# Mutating a minibinder against a bacterial HIT family protein

The target is a HIT family protein from bacteria.

Target sequence: MIAANPNCQFCTLPLSRCLRESDTCFTIHDAYPVTPLHTLIIPKRHVETYFDLNLEERRDVERHLMAERRAIITADCLVTGFNIGINCGEAAGQTVMHCHIHLIPRRSGDMDDPRGGVRGVLPDKRIY

Starting binder sequence: GYKELAEIYLKAMSEIDLIYLKYFLFVKAEQTKDKEDKEIYKKLFEIVKGSGGDKEKVREALSEVSKEKAFKKLAEVQKEVLEMHQ

Modelled complex:
């Protein structure tokens, strides 16, 4: 049994609610999507950050990313880009202390000027 | 019946809901082990995809579907999509 935290929303999530499940990870849609089909890839083990993942878990994350990207672009041909991000630690804005990888579909015109991409985690530093 | 329910749900679905519907049908087709059910999900996915977001085209294509089981599966997925957003 993977150690569970009864107070963790990802540890207590019914796997019947998951979009995709593998040996070490599962996928759900974000409850507060940044864009349509915003997806979370979540290890089953209760670990805090991406840096706590073992090799098998990291390989499963990669497989989920590729499968979800394929499903997303198949469902919406307007998706032409993605941001992939992980908030690791409170200083980076992590609020749920169970690792989750964000896969955020991007479409032309969803933002006036998307230049900088993930640099926008610090809004004043997005454009250089 | 389930056909009538699916048509009611279809009327309630936004453009974004239809994008999610295509996603769910695609993934369910990938993951379902039962061969008959898998082919049902594939057929439903192609119907919704082929509509290009046009709900009337979806309704027209559904008129040629005769299986109550297919409408049940469609209605179940539609419900998941609608409840996920509201």
């Amino acid at each position: 049994m993977i150690a569970a935290n009864p107070n963790c929303q990802f540890c207590t999530l019914p796997l019947s609610r998951c979009l995709r499940e593998s040996d070490t990870c599962f996928t759900i849609h974000d409850a507060y999507p940044v864009t349509p089909l915003h997806t979370l890839i979540i290890p089953k083990r209760h670990v805090e950050t991406y840096f706590d993942l073992n090799l098998e878990e990291r390989r499963d994350v990669e497989r989920h990313l590729m499968a979800e990207r394929r499903a997303i672009i198949t469902a919406d041909c307007l998706v032409t880009g993605f941001n992939i991000g992980i908030n690791c630690g409170e200083a980076a804005g992590q609020t749920v202390m169970h690792c989750h990888i964000h896969l955020i579909p991007r479409r032309s015109g969803d933002m006036d000027d998307p230049r900088g991409g993930v640099r926008g985690v610090l809004p004043d530093k997005r454009i250089y | 019946g389930y056909k009538e329910l699916a048509e009611i749900y279809l009327k309630a679905m936004s453009e974004i809901d239809l994008i999610y519907l295509k996603y769910f049908l695609f993934v369910k087709a990938e993951q379902t082990k039962d061969k008959e059910d898998k082919e049902i999900y594939k057929k439903l996915f192609e119907i919704v995809k082929g509509s290009g977001g046009d709900k009337e085209k979806v309704r027209e294509a559904l008129s040629e579907v005769s299986k109550e089981k297919a409408f049940k599966k469609l209605a179940e997925v539609q419900k998941e999509v609608l409840e996920m957003h509201q």

All structures and binding changes here are predictions from a computational model, not measurements.

## Trial 1: Lys22 to Gln, Phe24 to Leu, Phe26 to Asp, Glu30 to Trp

These four mutations in binder helix 2 have a strongly negative predicted effect. In the starting binder, Lys22 hydrogen-bonds to the backbone of target Ala75, Phe24 rests on target Leu19 and His29, Phe26 covers target Ala71 and Thr74, and Glu30 forms a salt bridge with target Arg20.

The variant cannot be placed reliably on the target. Removing two aromatic rings and a charge pair is a plausible cause, though their shares cannot be separated. The starting design is kept.

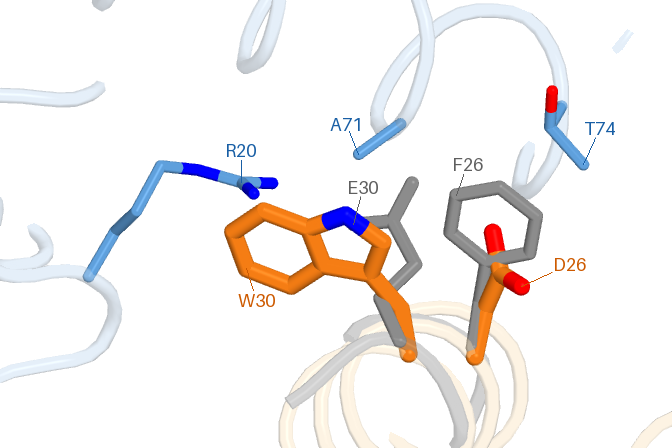
Binder Glu30 to Trp and Phe26 to Asp, overlaid on the earlier pose near target Arg20, Ala71 and Thr74, with old side chains gray, new ones orange and target residues blue. Dashes in these pictures mark polar contacts in a single prediction; a bond that most other predictions lack is treated as absent in the text.

## Trial 2: Ile16 to Glu, Tyr23 to Lys, Glu68 to Lys

By the score, this variant is far inferior to the starting design. Binder Ile16 and Glu68 have no lasting target contacts, but Tyr23, in helix 2, nestles among target Leu19, His29, Leu37, Ala71 and Ile72 and hydrogen-bonds to the target's own Glu68.

Lysine brings a flexible, charged chain to this largely nonpolar site, which may be why no dependable binding arrangement emerges. The mutations are dropped.

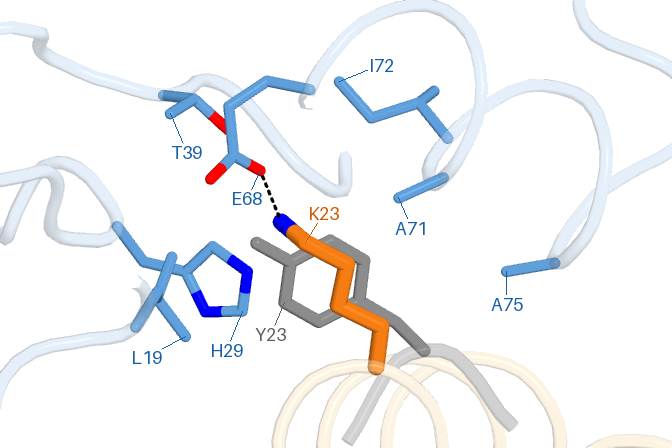
Binder Tyr23 to Lys, with target Leu19, His29, Glu68, Ala71 and Ile72.

## Trial 3: Tyr20 to Thr, Glu30 to Phe, Phe45 to Met

The predicted effect is strongly negative, so the starting design stays. Binder Tyr20 lies against target His29, Pro36 and Leu37 and hydrogen-bonds to the Leu37 backbone. Threonine is probably too short to do the same. Phe30 cannot pair with the charge of target Arg20, and Met45 replaces a helix 3 ring that touches target Thr74. Where the variant would sit is uncertain.

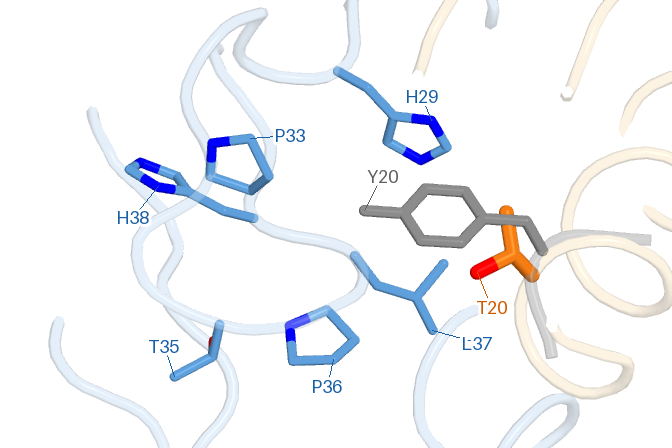
Binder Tyr20 to Thr, overlaid on the earlier pose near target His29, Pro36 and Leu37.

## Trial 4: Glu4 to Lys, Glu64 to Gly, Lys69 to Arg, Lys72 to Glu

With one mutation in helix 1 and three in helix 4, the binder is far inferior by the score and is set aside. None of the original residues holds a contact with the target, so contacts do not explain why the predicted complex becomes unreliable. Glycine might destabilize helix 4, but that is conjecture.

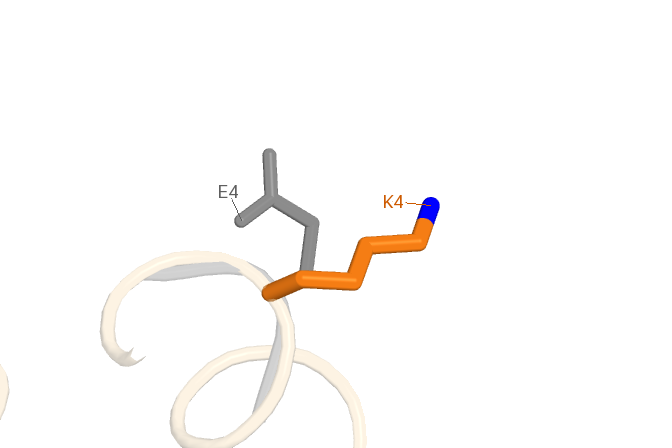
Binder Glu4 to Lys, overlaid on the earlier pose, with no target residue near enough to draw.

## Trial 5: Ile16 to Met, Ile19 to Lys, Tyr23 to Thr

These helix 2 mutations have a large negative predicted effect and are discarded. Binder Ile19 normally leans on target Leu37 and Asp76. Lysine could in principle pair with that aspartate, but the model finds no convincing placement for the variant. Losing both the branched hydrophobic side chain and the Tyr23 ring probably removes too much packing.

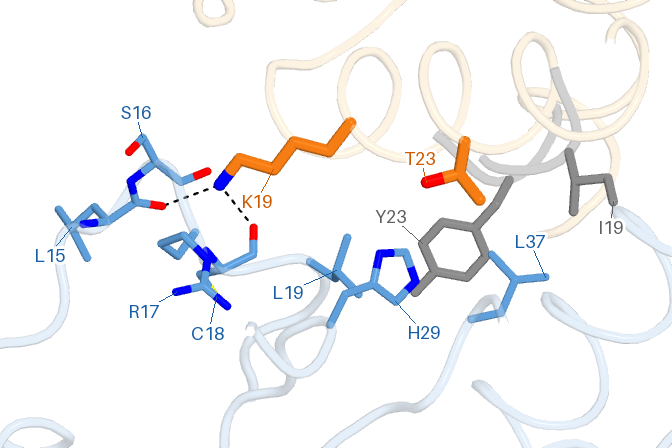
Binder Tyr23 to Thr and Ile19 to Lys, with target residues including Leu19, His29 and Leu37.

## Trial 6: Ile16 to Glu, Lys22 to Ile, Val48 to Ile, Glu60 to Lys

This variant is superior to the starting design by the score. Binder Glu16 now reaches target Pro36. Ile22 gives up the lysine's hydrogen bond but still rests on target Ala75, whose methyl group suits a nonpolar neighbor. Binder Ile48 and Lys60 stay off the interface, while the unchanged Lys49 in helix 3 gains a hydrogen bond to the backbone of target Thr74.

The new contacts may outweigh the lost bond, although no single mutation can be credited. All four are carried forward in the best design so far.

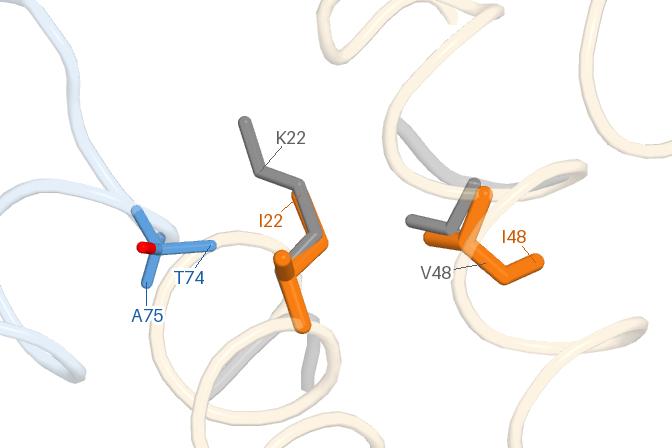
Binder Lys22 to Ile and Val48 to Ile, with target Thr74 and Ala75.

## Trial 7: Met13 to Pro, Glu15 to Lys, Phe24 to Tyr

The predicted effect is positive, and all three mutations join the best design so far. Binder Tyr24 preserves the aromatic contact with target Leu19 and His29. Neither Pro13, in a binder loop, nor Lys15, in helix 2, engages the target consistently at this stage.

The added contact is a hydrogen bond from the unchanged binder Gln31 to the backbone of target Glu21. This suggests an indirect benefit, perhaps from a small adjustment in how helix 2 sits.

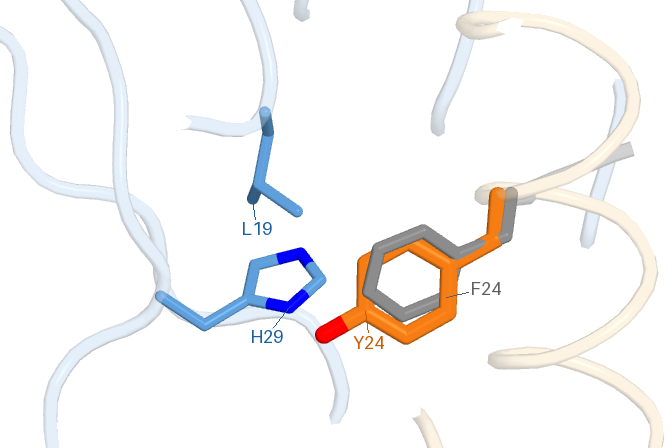
Binder Phe24 to Tyr, with target Leu19 and His29.

## Trial 8: Glu16 to Val, Gln31 to Phe, Lys49 to Arg

By the score, the result is far inferior to the best design so far and is not kept. Binder Phe31 still lies against target Arg20, but its ring cannot hydrogen-bond to the backbone of target Glu21. Val16 only grazes target Pro36, and Arg49 does not reproduce the bond to target Thr74, despite retaining the positive charge. Binder Tyr23 also loses touch with target Ile72, so several losses probably add up.

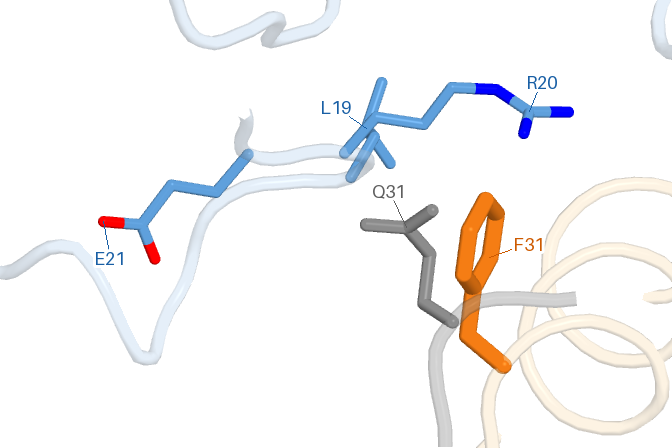
Binder Gln31 to Phe, with target Leu19, Arg20 and Glu21.

## Trial 9: Glu16 to Trp, Ile19 to Tyr, Tyr24 to Leu

Together these helix 2 mutations have a strongly negative predicted effect. Binder Trp16 maintains contact with target Pro36, but Tyr19 keeps only target Asp76 and loses Leu37. Leu24 leaves target His29 and merely brushes Leu19. Poorer coverage of the two target leucines is a likely cost, and the variant is dropped.

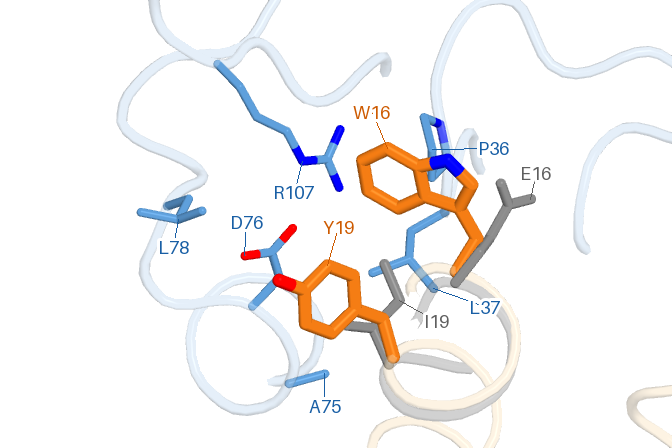
Binder Ile19 to Tyr and Glu16 to Trp, with target residues including Pro36, Leu37 and Asp76.

## Trial 10: Tyr24 to Gln, Val27 to Trp, Glu30 to Trp

The variant is inferior by the score, leaving the best design so far unchanged. Binder Trp27 spreads over target Arg20, Ala67 and Ala71, whereas valine makes only glancing contacts. However, Gln24 hardly reaches target Leu19, Trp30 forfeits the salt bridge, and binder Gln31 loses both target Arg20 and Glu21. The added bulk apparently does not repay these losses.

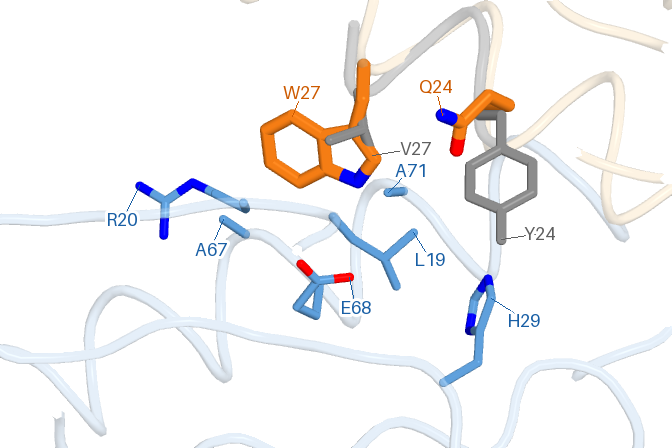
Binder Val27 to Trp and Tyr24 to Gln, with target Leu19, Arg20, His29, Ala67 and Ala71.

## Trial 11: Ile22 to Glu, Tyr23 to Phe, Phe26 to Ile

A large negative predicted effect rules out this set. Phenylalanine at binder position 23 lacks the hydroxyl that bonds to target Glu68. Glu22 would put a charge beside target Ala75, and Ile26 removes the ring over target Ala71 and Thr74. The hydroxyl may matter, but with three mutations and no trustworthy bound structure, its role is not isolated.

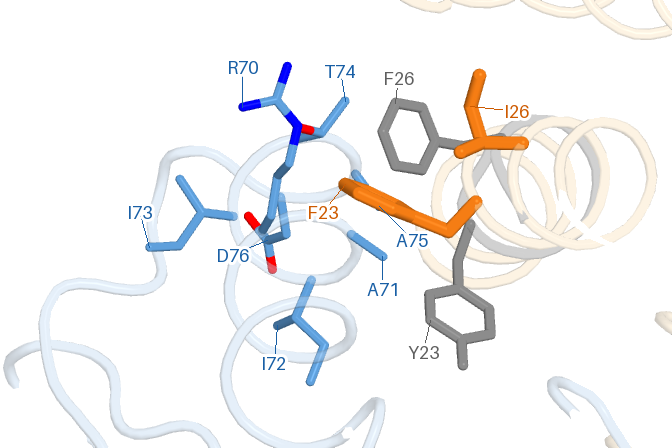
Binder Tyr23 to Phe and Phe26 to Ile, overlaid on the earlier pose beside target Arg70 through Asp76.

## Trial 12: Glu30 to Asp, Lys49 to Ile, Met84 to Leu

This combination is far inferior by the score and is discarded. Its position on the target is unresolved, so only the old contacts offer clues. Binder Asp30 keeps its charge but may be too short to pair well with target Arg20. The Ile49 side chain cannot hydrogen-bond to target Thr74, and Leu84 alters a helix 4 residue that touches target His29.

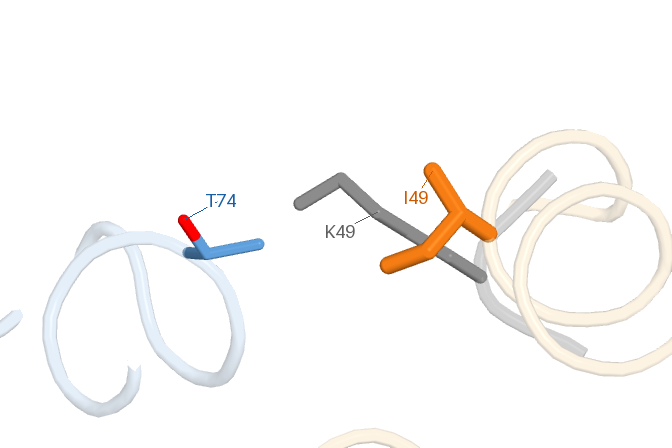
Binder Lys49 to Ile, overlaid on the earlier pose near target Thr74.

## Trial 13: Glu16 to Pro, Ile22 to Glu, Phe26 to Ala, Glu30 to Leu

The predicted effect is sharply negative, and none of these mutations is retained. Binder Ala26 offers little surface to target Ala71 and Thr74, Leu30 has no charge for target Arg20, and Glu22 seems a poor partner for target Ala75. Proline may also disturb helix 2. Any of these could explain why the model settles on no clear complex.

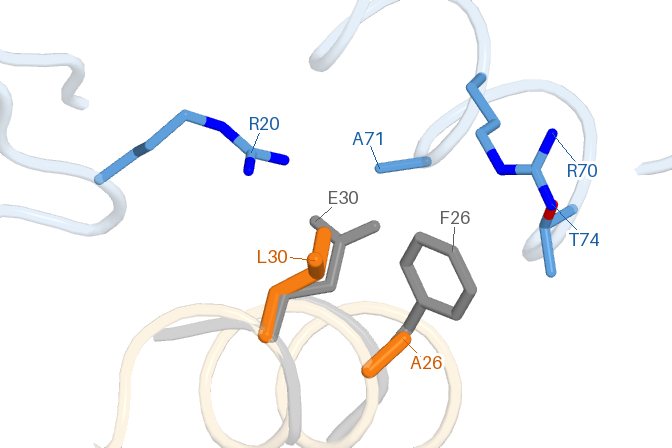
Binder Glu30 to Leu and Phe26 to Ala, overlaid on the earlier pose near target Arg20, Arg70, Ala71 and Thr74.

## Trial 14: Lys3 to Glu, Asp17 to His, Val27 to Thr

By the score this variant is superior, and it becomes the best design so far. Binder Thr27 settles against target Leu19 and Arg20, which valine only skims, and the neighboring Lys28 gains a hydrogen bond to the backbone of target Cys18.

Threonine is about the size of valine but carries a hydroxyl, which may suit this partly polar patch. Binder Glu3 and His17 make no persistent target contacts, though they could contribute indirectly.

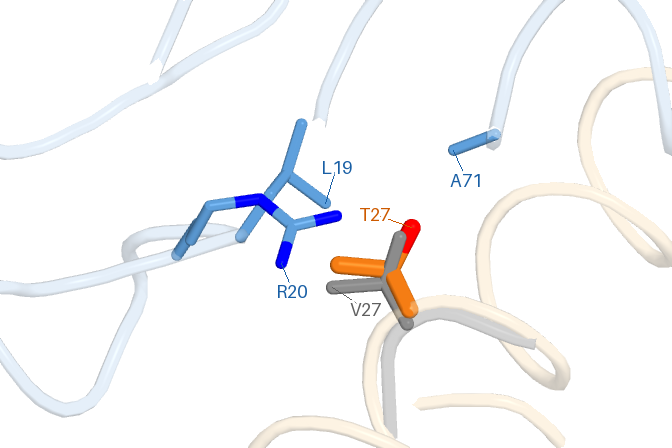
Binder Val27 to Thr, with target Leu19, Arg20 and Ala71.

## Trial 15: Phe26 to Gln, Glu30 to Gln, Lys49 to Leu

These mutations have a strongly negative predicted effect and are dropped. Binder Gln26 keeps the old packing and adds a hydrogen bond to the backbone of target Ala71, while binder His85 gains one to target His29.

However, binder Glu30 by now forms salt bridges with both target Arg20 and Arg70, and Gln30 manages only a hydrogen bond to Arg20. Leu49 loses the bond to target Thr74, and binder Thr27 and Lys28 release target Arg20 and Cys18, respectively. The new hydrogen bonds appear to be a poor exchange.

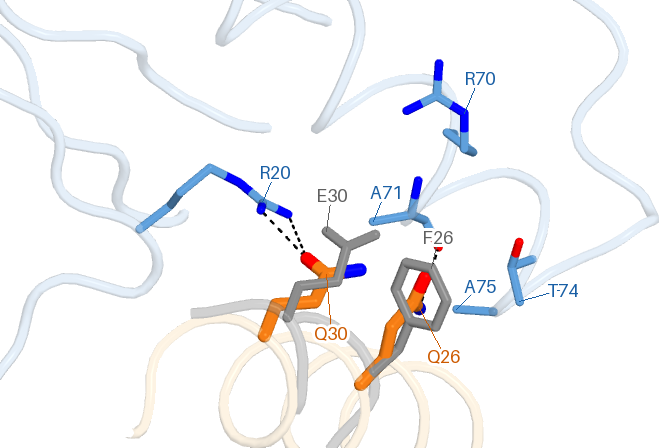
Binder Phe26 to Gln and Glu30 to Gln, with target Arg20, Arg70, Ala71 and Thr74.

## Trial 16: Ile22 to Arg, Tyr23 to Ile, Thr27 to Ile

The variant is far inferior by the score, so the best design so far stands. Binder Ile23 is hydrophobic but has neither tyrosine's broad ring nor its hydroxyl for target Glu68. Arg22 adds charge near target Ala75, and Ile27 removes a polar group near target Arg20. No reliable complex is predicted, so the contribution of each is uncertain.

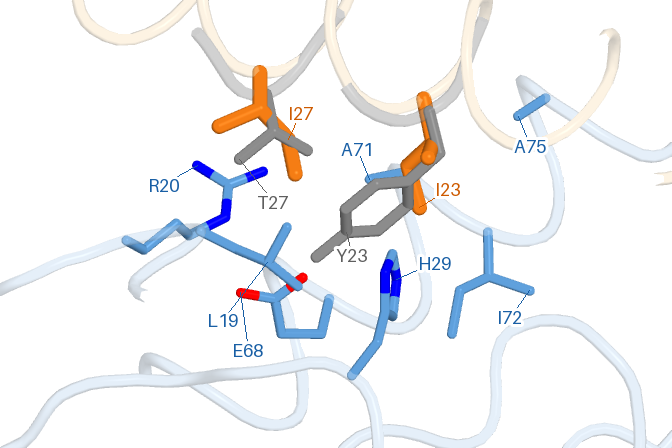
Binder Tyr23 to Ile and Thr27 to Ile, with target Leu19, Arg20, His29, Glu68 and Ile72.

## Trial 17: Tyr23 to His, Glu30 to Trp, Gln31 to Tyr

The predicted effect is heavily negative, and the set is rejected. Histidine at binder position 23 is smaller and more polar than tyrosine and probably fills the site less well. Trp30 cannot form salt bridges with the target arginines, and Tyr31 replaces the amide that bonds to target Glu21. The model cannot position this binder with confidence.

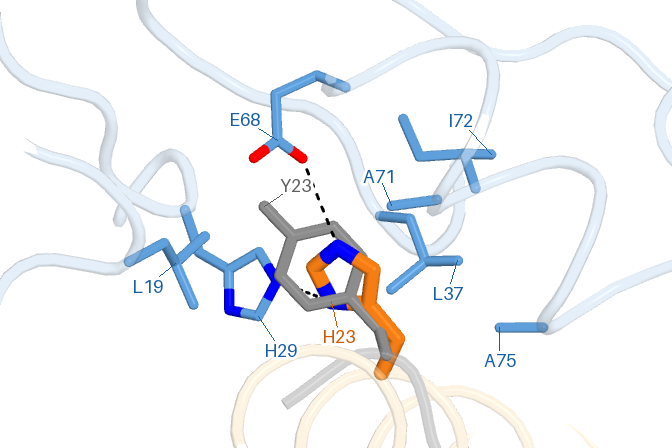
Binder Tyr23 to His, with target Leu19, His29, Leu37, Glu68 and Ile72.

## The final design

The best design overall comes from trial 14 and carries the mutations of trials 6, 7 and 14. It is far superior to the start by the score, and its interface is predicted with confidence. In that interface, binder Lys15 also forms a salt bridge with target Asp76.

Final binder sequence: GYEELAEIYLKAPSKEHLIYLIYYLFTKAEQTKDKEDKEIYKKLFEIIKGSGGDKEKVRKALSEVSKEKAFKKLAEVQKEVLEMHQ

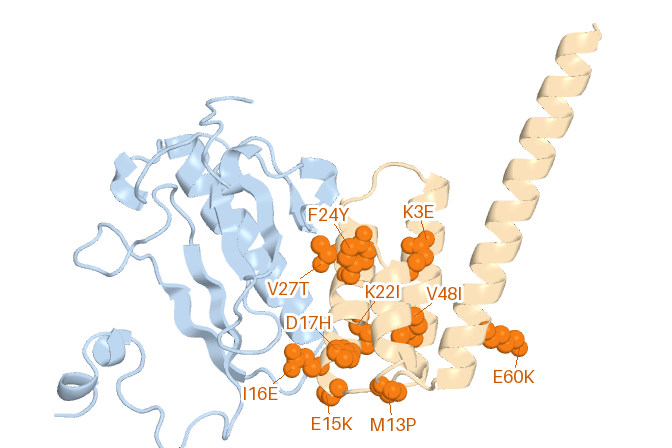
The final complex, with the target pale blue, the binder pale orange and side chains that differ from the start as orange spheres.

## What this target wants from a binder

The predictions favor an interface carried by binder helix 2, although every trial combines mutations and so each positional preference is an inference. At the center, Tyr23 supplies a ring for the site around target Leu19, Leu37 and Ile72 and a hydroxyl for target Glu68. Binder Tyr20 similarly combines packing with a bond to the backbone of target Leu37. Around them, the favored binder has isoleucines at 19 and 22 and aromatic rings at 24 and 26.

Polar contacts surround this center. The predictions favor binder Glu30 for target Arg20 and Arg70, Lys15 for target Asp76, Glu16 beside target Pro36, and a compact threonine at 27. Binder Lys28, Gln31 and Lys49 hydrogen-bond to the target backbone, while Phe45 adds packing from helix 3.

The predictions argue against replacing binder Tyr23, Phe26, Glu30 or Lys49, or removing the ring at 24. Every variant that does so is inferior by the score, even when the substitute is chemically similar. They also disfavor gaining bulk or hydrogen bonds at the expense of salt bridges, and they warn against assuming that mutations away from the interface are harmless.